# Side-chain swaps in a minibinder against Arthrobacter DNA polymerase IV 2

The surface covered by the binder was a β-sheet face of DNA polymerase IV 2, from an unclassified Arthrobacter, with an exposed edge strand and neighbouring loops. All structures and effects on binding were predicted by a model, and nothing was measured.

Target sequence, possibly a single domain: MDDTPWVARGHSRETTFQHDLTDPAEVEDAVRELAAHVLEDVVAEGRPVIGLTLKVRYAPFLTTTQGRKIPETFDRDEILARALDLAAGIEAGRPIRLLGLRAEMAMPGDARKGHTPTRGGW

Starting 66-residue minibinder: QITINYGMSFEEFMKHLIPLAREFLDYLLKENGGELTAKVIMEFINFIADELLDWIYDNYYLDDDQ

The two are predicted to dock like this:
């Protein structure tokens, strides 16, 4: 039996906007901010990202998700670029109530080559 | 605006989900003439299930090797 401890499969942040977003520049800024928060969570967890999922709720209650697998990575610029690629699928001109971003991480013990979890003691 | 971290406890998640679910039910009823049909109930339950699956995804427990 494997004594693998409980671990989060991914880290997610989502924002519900007080005023629905319609401006593409505001949408991009919101995705960048979500990616920054998710990256902080990934760095704190210490496992590389293997997938991203973007959640969009168009006002009032039309929710969509779109995901993509990515090669195992800790590269902030790559993760942000892949998040922005997902954002390009957002329907222009339709008011957005909520944006969410989830990073799926590699499982512990199998993520050793793209990741620096260090052993304690040094 | 409100940003949530899906790594939150289930109790904290439910505090966000319950008001949202009430709002969605009100929306569904308005869209369906105020009538609580099987269709409305199904859509309501599916919405809740989808939101719960989002939380479960970030908090899935492992009990053996993958």
């Amino acid at each position: 039996m494997d004594d693998t401890p409980w671990v989060a499969r991914g880290h997610s942040r989502e924002t519900t906007f007080q005023h629905d977003l319609t401006d593409p520049a505001e949408v991009e800024d919101a995705v960048r901010e979500l990616a920054a928060h998710v990256l902080e969570d990934v760095v704190a967890e210490g496992r590389p990202v293997i997938g991203l999922t973007l959640k969009v709720r168009y006002a009032p209650f039309l929710t969509t998700t779109q995901g993509r697998k990515i090669p195992e990575t800790f590269d902030r610029d790559e993760i942000l670029a892949r998040a922005l690629d997902l954002a390009a699928g957002i329907e222009a001109g339709r008011p957005i109530r909520l944006l969410g971003l989830r990073a799926e991480m590699a499982m512990p013990g199998d993520a050793r080559k793209g990741h620096t979890p260090t052993r304690g003691g040094w | 605006q409100i940003t949530i971290n899906y790594g939150m406890s289930f109790e904290e998640f439910m505090k966000h989900l319950i008001p949202l679910a009430r709002e969605f039910l009100d929306y569904l009823l308005k869209e369906n003439g105020g009538e609580l049909t099987a269709k409305v109930i199904m859509e309501f339950i599916n919405f809740i299930a989808d939101e719960l699956l989002d939380w479960i995804y970030d908090n899935y427990y492992l009990d053996d090797d993958q």

The binder's N-terminal segment paired with target S12 to T16. Its first helix lay against target P60 and F61, and its second crossed a charged patch including target E14, K55, R57 and R102. Each variant carried one or two binder swaps and was compared with the current lead, the best design up to that point.

## The helices and aromatic contacts

Computed against the starting design, E11→D was flat for binding. Neither acid held a steady target contact from this first-helix position, which probably explained the indifference.

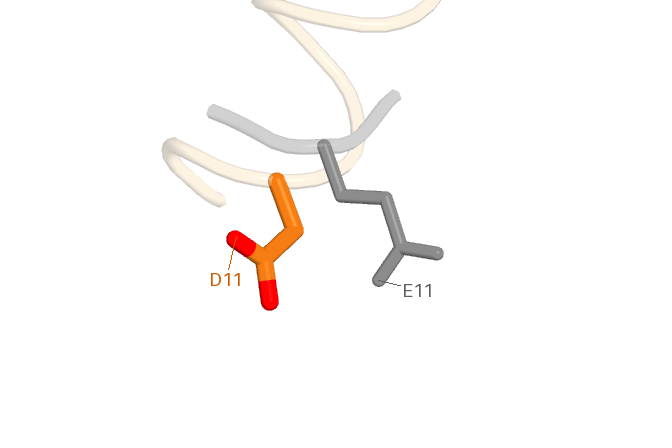
E11→D, with no target residue near enough to draw; close-ups show old side chains in gray, new ones in orange and target residues in blue. Here and below, any dashes link polar atoms that lie close in one sampled model; the text follows the consensus of the predictions, so the two can differ.

Carrying F24→Y + Y57→H, the modelled complex appeared as stable as the current lead. Binder Y24 rested on target F61, as the phenylalanine had. Binder H57 stayed against target R9 and R102, replaced the tyrosine's hydrogen bond to R9 with a backbone pairing, and added contact with G10. Binder Y61 also reached target R9. Both swaps preserved a ring and may have been tolerated for that reason, but neither was kept.

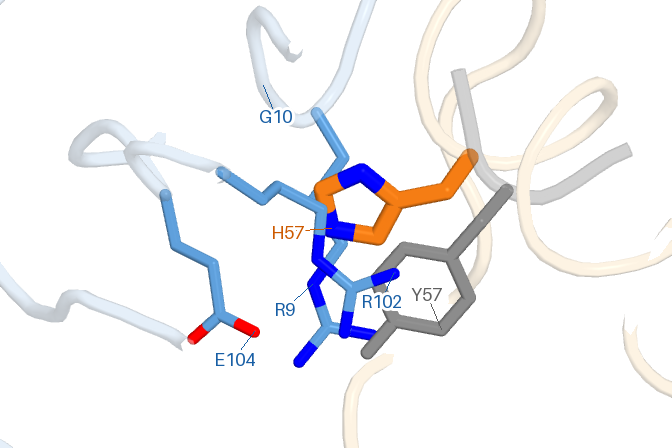
Y57→H with target R9, G10, R102 and E104.

Taken together, Y6→E + F47→M were predicted to disfavor binding. Binder Y6 had lain over target S12 and E14, pairing with the S12 backbone and hydrogen-bonding to E14, while binder F47 had met target R57 and F61. The variant could not be placed reliably. An acid near E14 and the loss of two rings were both plausible costs.

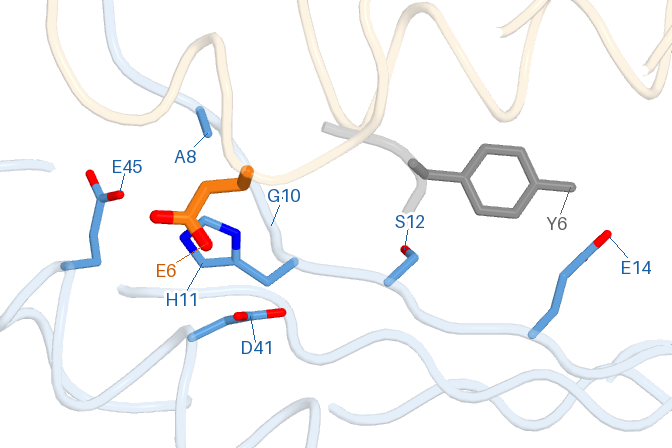
Y6→E, laid onto the earlier design's pose, with target A8, G10, H11, S12, E14, D41 and E45.

Computed against the current lead, N5→E + Y57→R was negative for binding. Binder N5 had contacted target R13, and binder Y57 had rested against target R9 and R102. The new binding mode was uncertain. A third arginine beside that pair might have been repelled, although the swaps were not separated.

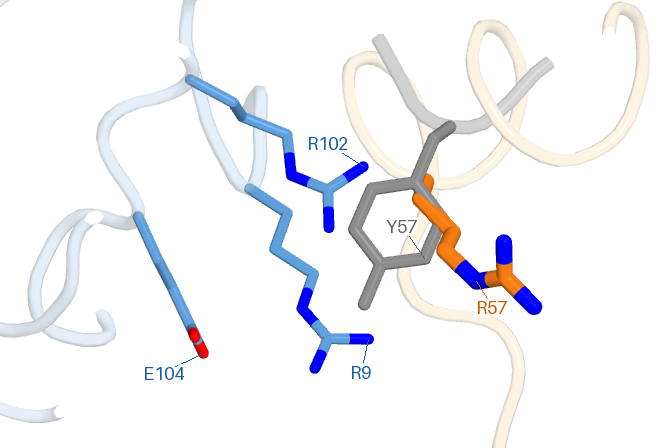
Y57→R with target R9, R102 and E104.

With Y27→I, the predicted complex appeared less stable than the current lead. The binder's tyrosine had covered target P60 and F61, and the variant had no dependable placement. Proline and phenylalanine both stack well with aromatic rings, so a branched aliphatic chain was probably a poor substitute.

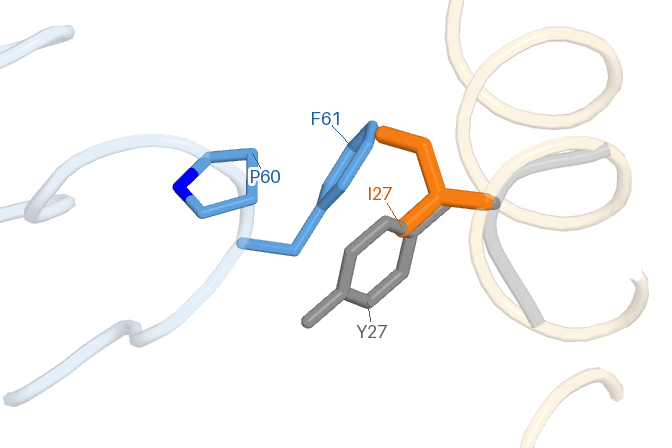
Y27→I, laid onto the earlier design's pose, with target P60 and F61.

As a pair, Y6→R + F47→Y were predicted to disfavor binding. Arginine might have complemented target E14, but it removed the ring covering S12 and E14 and brought positive charge near target K55. Binder Y47 added a hydroxyl where phenylalanine had met target R57 and F61. The pose was unresolved, and neither swap could be singled out.

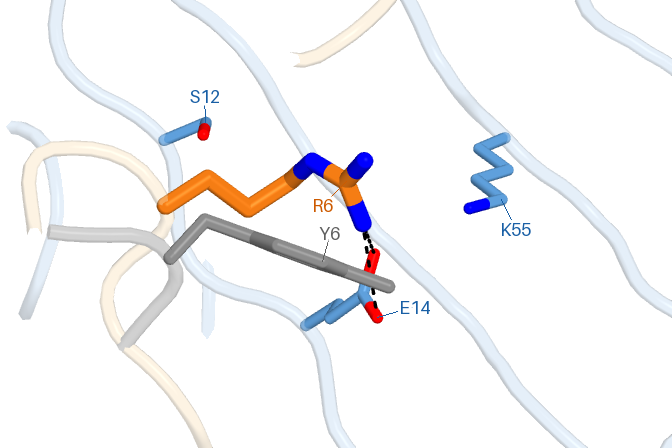
Y6→R with target S12, E14 and K55.

## The N-terminal strand and its surroundings

Computed against the current lead, Q1→N + E51→D was positive for binding. Binder N1 kept its contacts with target T15 and F17 and added a hydrogen bond to the Q18 backbone. Binder E51 had formed salt bridges with target K55 and R57 but sat close to the like-charged E14. In a shifted pose, the shorter D51 bridged only to K55, and both it and binder D54 were clear of E14. The new hydrogen bond, reduced repulsion or both may have helped. This variant became the lead.

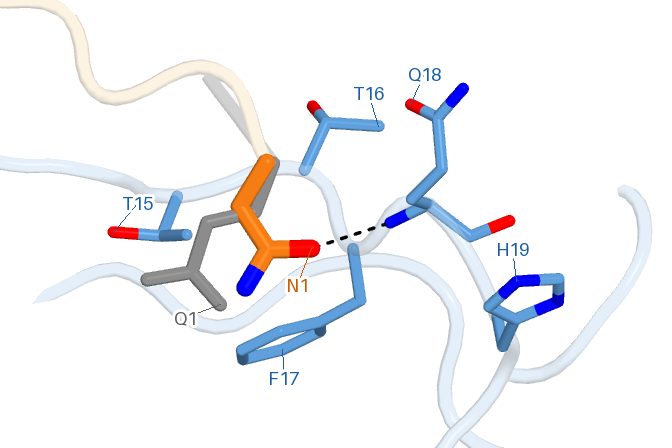
Q1→N with target T15, T16, F17, Q18 and H19.

Carrying N1→E + F24→W, the modelled complex appeared far less stable than the current lead, and its geometry was uncertain. The swaps replaced the binder asparagine that had bonded to target Q18 and enlarged the ring facing target F61. Either could have disturbed the fit.

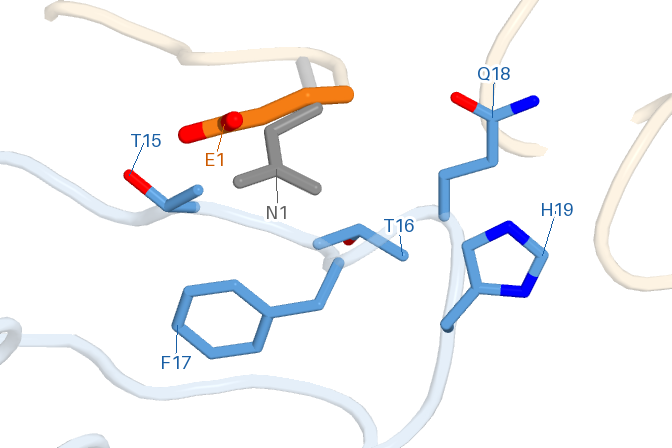
N1→E with target T15, T16, F17, Q18 and H19.

Taken together, N5→D + F24→Y were predicted to favor binding. Binder D5 remained against target R13 and now formed a salt bridge with it, despite the nearby acid of target D41. Binder Y24 preserved the contact with target F61. The salt bridge was the visible gain, though its contribution was not isolated. Both swaps were carried forward.

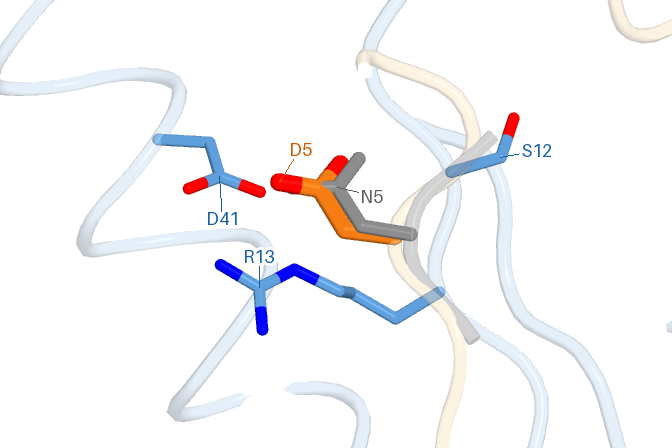
N5→D with target S12, R13 and D41.

Computed against this new lead, N1→E + D63→E was negative for binding. Binder E1 still met target T15 and F17, but lost the hydrogen bond to Q18 and approached the like-charged E33. Binder residue 63 went from grazing target W122 to a salt bridge with target K113, which apparently did not compensate.

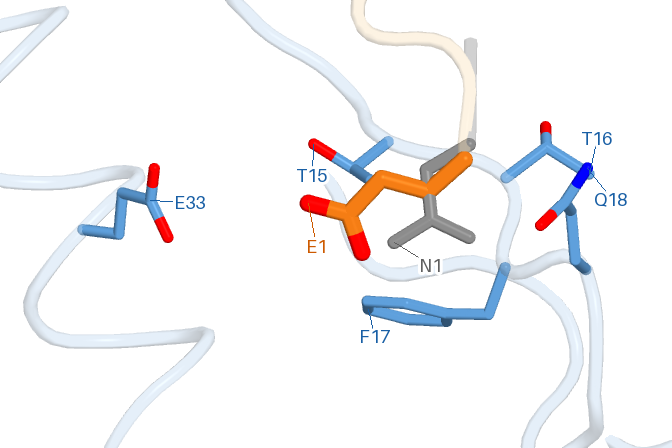
N1→E with target T15, T16, F17, Q18 and E33.

With I2→V + D5→F, the predicted complex appeared much less stable than the current lead. Binder I2 had paired with target T16 through the backbone, which valine could in principle also do, whereas phenylalanine could not replace the salt bridge to target R13. That made position 5 the likelier cause, but no trustworthy pose was available to support the inference.

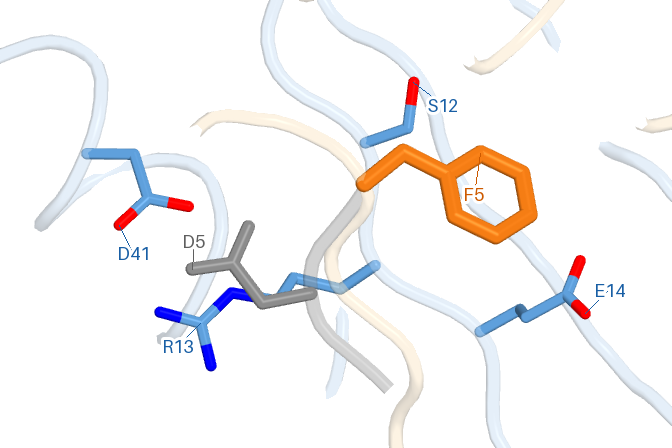
D5→F, laid onto the earlier design's pose, with target S12, R13, E14 and D41.

## The second helix and flanking sites

In combination, F47→M + D58→E were predicted to disfavor binding strongly. Binder M47 only brushed target R57 and no longer met F61. In the lead, binder D58 had nestled against target G10 and H11, hydrogen-bonded to the backbone and side chain of S12, and bridged to R102. The longer E58 bonded to H11 and the S12 backbone but gave up the rest. The pose moved, and binder Y57 lost its backbone bond to target R9 and its contacts with G10 and E104.

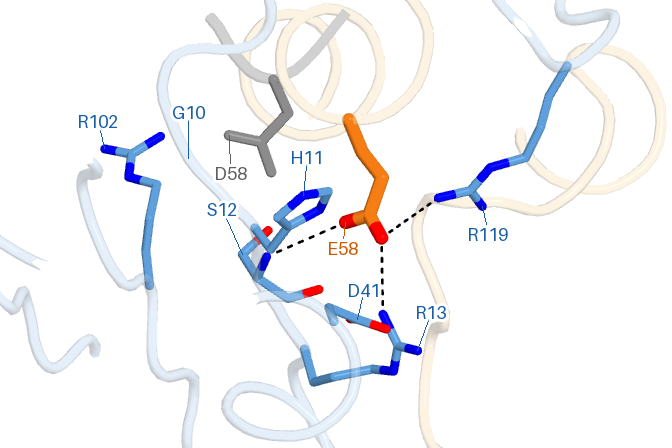
D58→E with target G10, H11, S12, R13, D41, R102 and R119.

Computed against the current lead, D58→S was negative for binding. Serine made only glancing contact with target A8, G10 and S12, without the aspartate's hydrogen bonds or its bridge to R102. Binder D54 gained a salt bridge to target K55, while binder Y60 left target W6. The site seemed to need both the charge and the reach of aspartate.

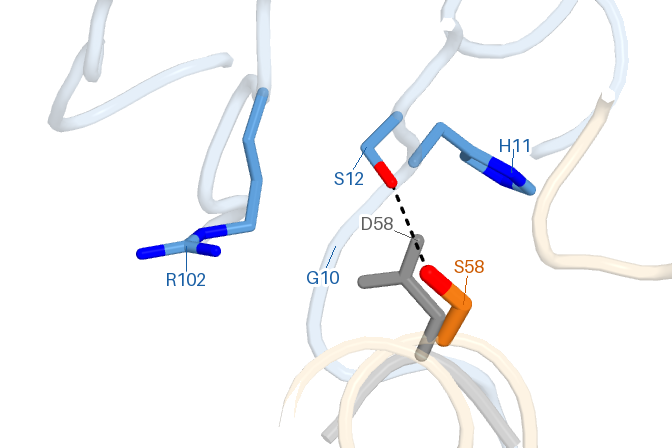
D58→S with target G10, H11, S12 and R102.

Carrying F47→E + L62→W, the modelled complex appeared far less stable than the current lead. Binder E47 gained a salt bridge to target R57 and a hydrogen bond to T63, but gave up the ring contact with F61. Binder W62 lay against target T4, whereas the leucine had met W6. The new polar bonds apparently did not repay the lost nonpolar contacts.

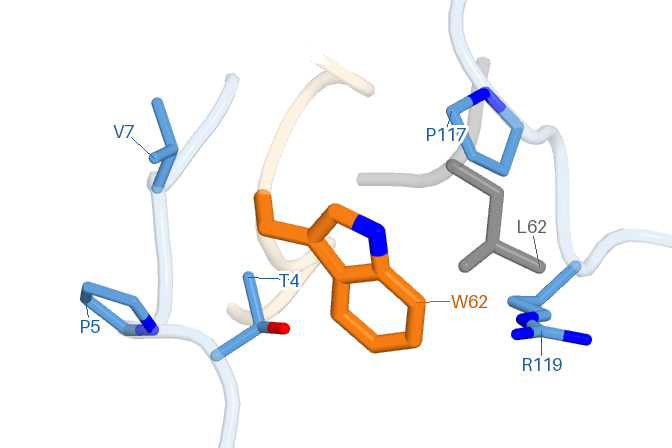
L62→W, with the old binder laid onto the new pose, beside target T4, P5, V7, P117 and R119.

Taken together, D5→Q + Y24→F were predicted to disfavor binding strongly, and the arrangement of the complex was in doubt. Glutamine removed the charge that had paired with target R13. Phenylalanine had contacted target F61 in earlier leads, which pointed toward binder position 5 without excluding a role for the lost hydroxyl.

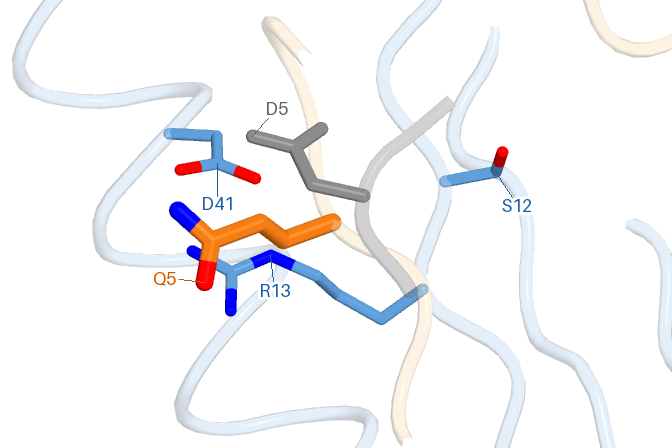
D5→Q with target S12, R13 and D41.

Computed against the current lead, D51→W was negative for binding. The salt bridge to target K55 disappeared, and the tryptophan only skimmed target E14. Binder F47 also lost its hold on target R57 and F61, suggesting that the bulky ring disturbed the neighbouring helical turn.

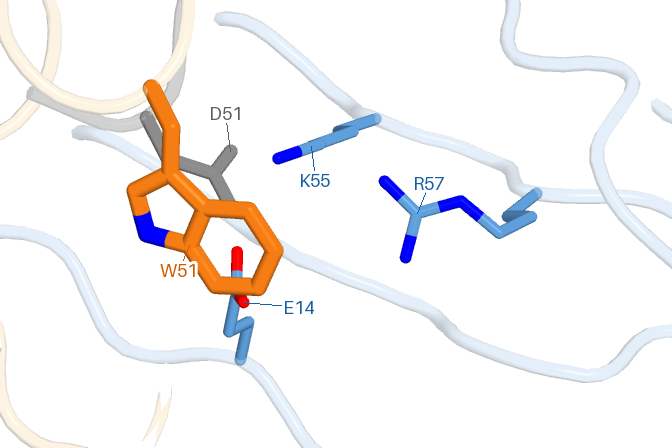
D51→W with target E14, K55 and R57.

## The rim of the interface

With Y24→W, the predicted complex appeared far less stable than the current lead and could not be positioned with confidence. Phenylalanine and tyrosine had both fitted against target F61, so the larger indole was probably too bulky. It may also have contributed to the earlier N1→E + F24→W result.

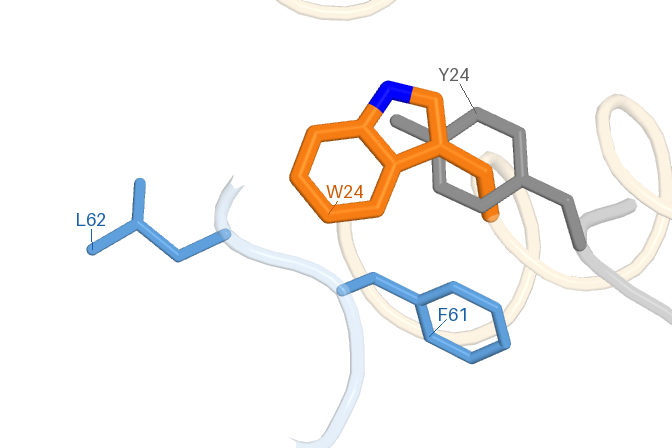
Y24→W with target F61 and L62.

Taken on its own, D5→G was predicted to disfavor binding strongly. Glycine lost the salt bridge to target R13 and scarcely reached S12 or R13. Binder Y6 lost its backbone pairing and contact with target S12, and binder Y61 left target M107. Binder D54 gained a bridge to target K55 but came close to E14, and binder Y57 paired with the target G10 backbone. Beyond removing a charge, glycine's flexibility may have loosened the strand.

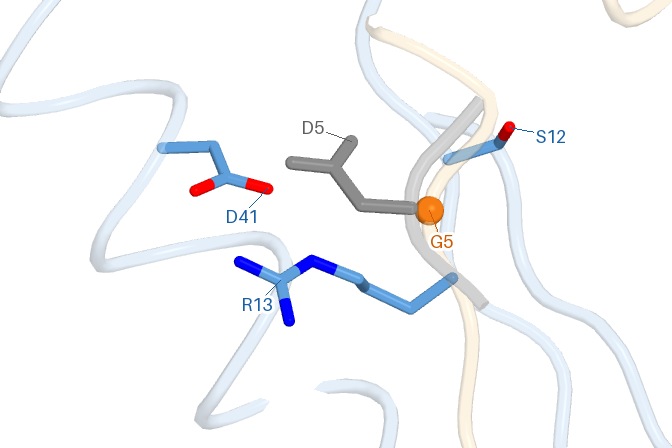
D5→G with target S12, R13 and D41.

Computed against the current lead, N59→R was strongly positive for binding. The binder's asparagine had only grazed target W6, whereas arginine lay against it, as suits a long cationic side chain beside an indole, and formed a backbone hydrogen bond with target T116. The pose shifted: binder Y6 bonded to target K55, and binder D51 and D54 gained salt bridges to target R57 and K55, respectively. Binder Y57 lost its backbone bond to target R9 and its packing against G10 and E104. The benefit probably reflected this wider reseating as well as the W6 contact, and the swap was kept.

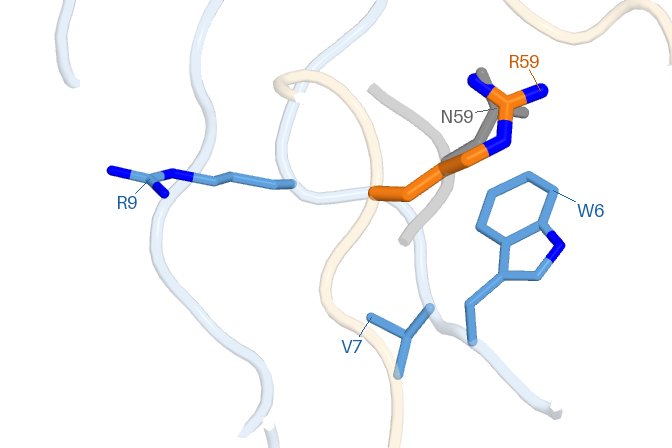
N59→R, with the old binder laid onto the new pose, beside target W6, V7 and R9.

## The whole interface

The best design combined Q1→N + N5→D + F24→Y + E51→D + N59→R. It was predicted to bind far better than the starting design, with a confidently modelled interface.

Final sequence: NITIDYGMSFEEFMKHLIPLAREYLDYLLKENGGELTAKVIMEFINFIADDLLDWIYDRYYLDDDQ

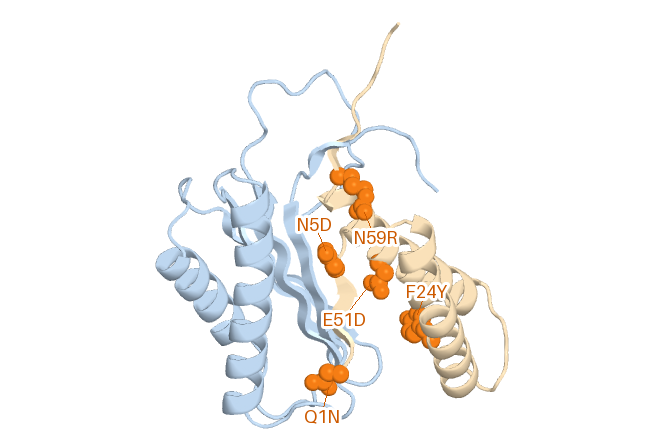
The whole final complex, with the target pale blue, the binder pale orange and side chains that differ from the start as orange spheres.

The predictions favored a binder that paired backbones with target S12, E14 and T16 through its N-terminal segment, and with target P5, V7 and H115 through residues 60 to 62. They favored aspartates facing the target's basic residues: binder D5 at R13, D51 at K55 and R57, and D58 at R102 and S12. Single aromatic rings suited binder positions 24, 27 and 47 around target P60 and F61, and position 57 beside target R9 and R102. Binder Y6 over target S12 and E14, R59 against target W6 and N1 near target Q18 completed the preferred set.

The predictions argued against tryptophan at binder positions 24 or 51, isoleucine at 27, glycine at 5 and serine at 58. On the weaker evidence of paired swaps, they also discouraged glutamate at 1 or 58, charged residues at 6, arginine at 57, any other tested replacement of D5, and the replacements tried for F47.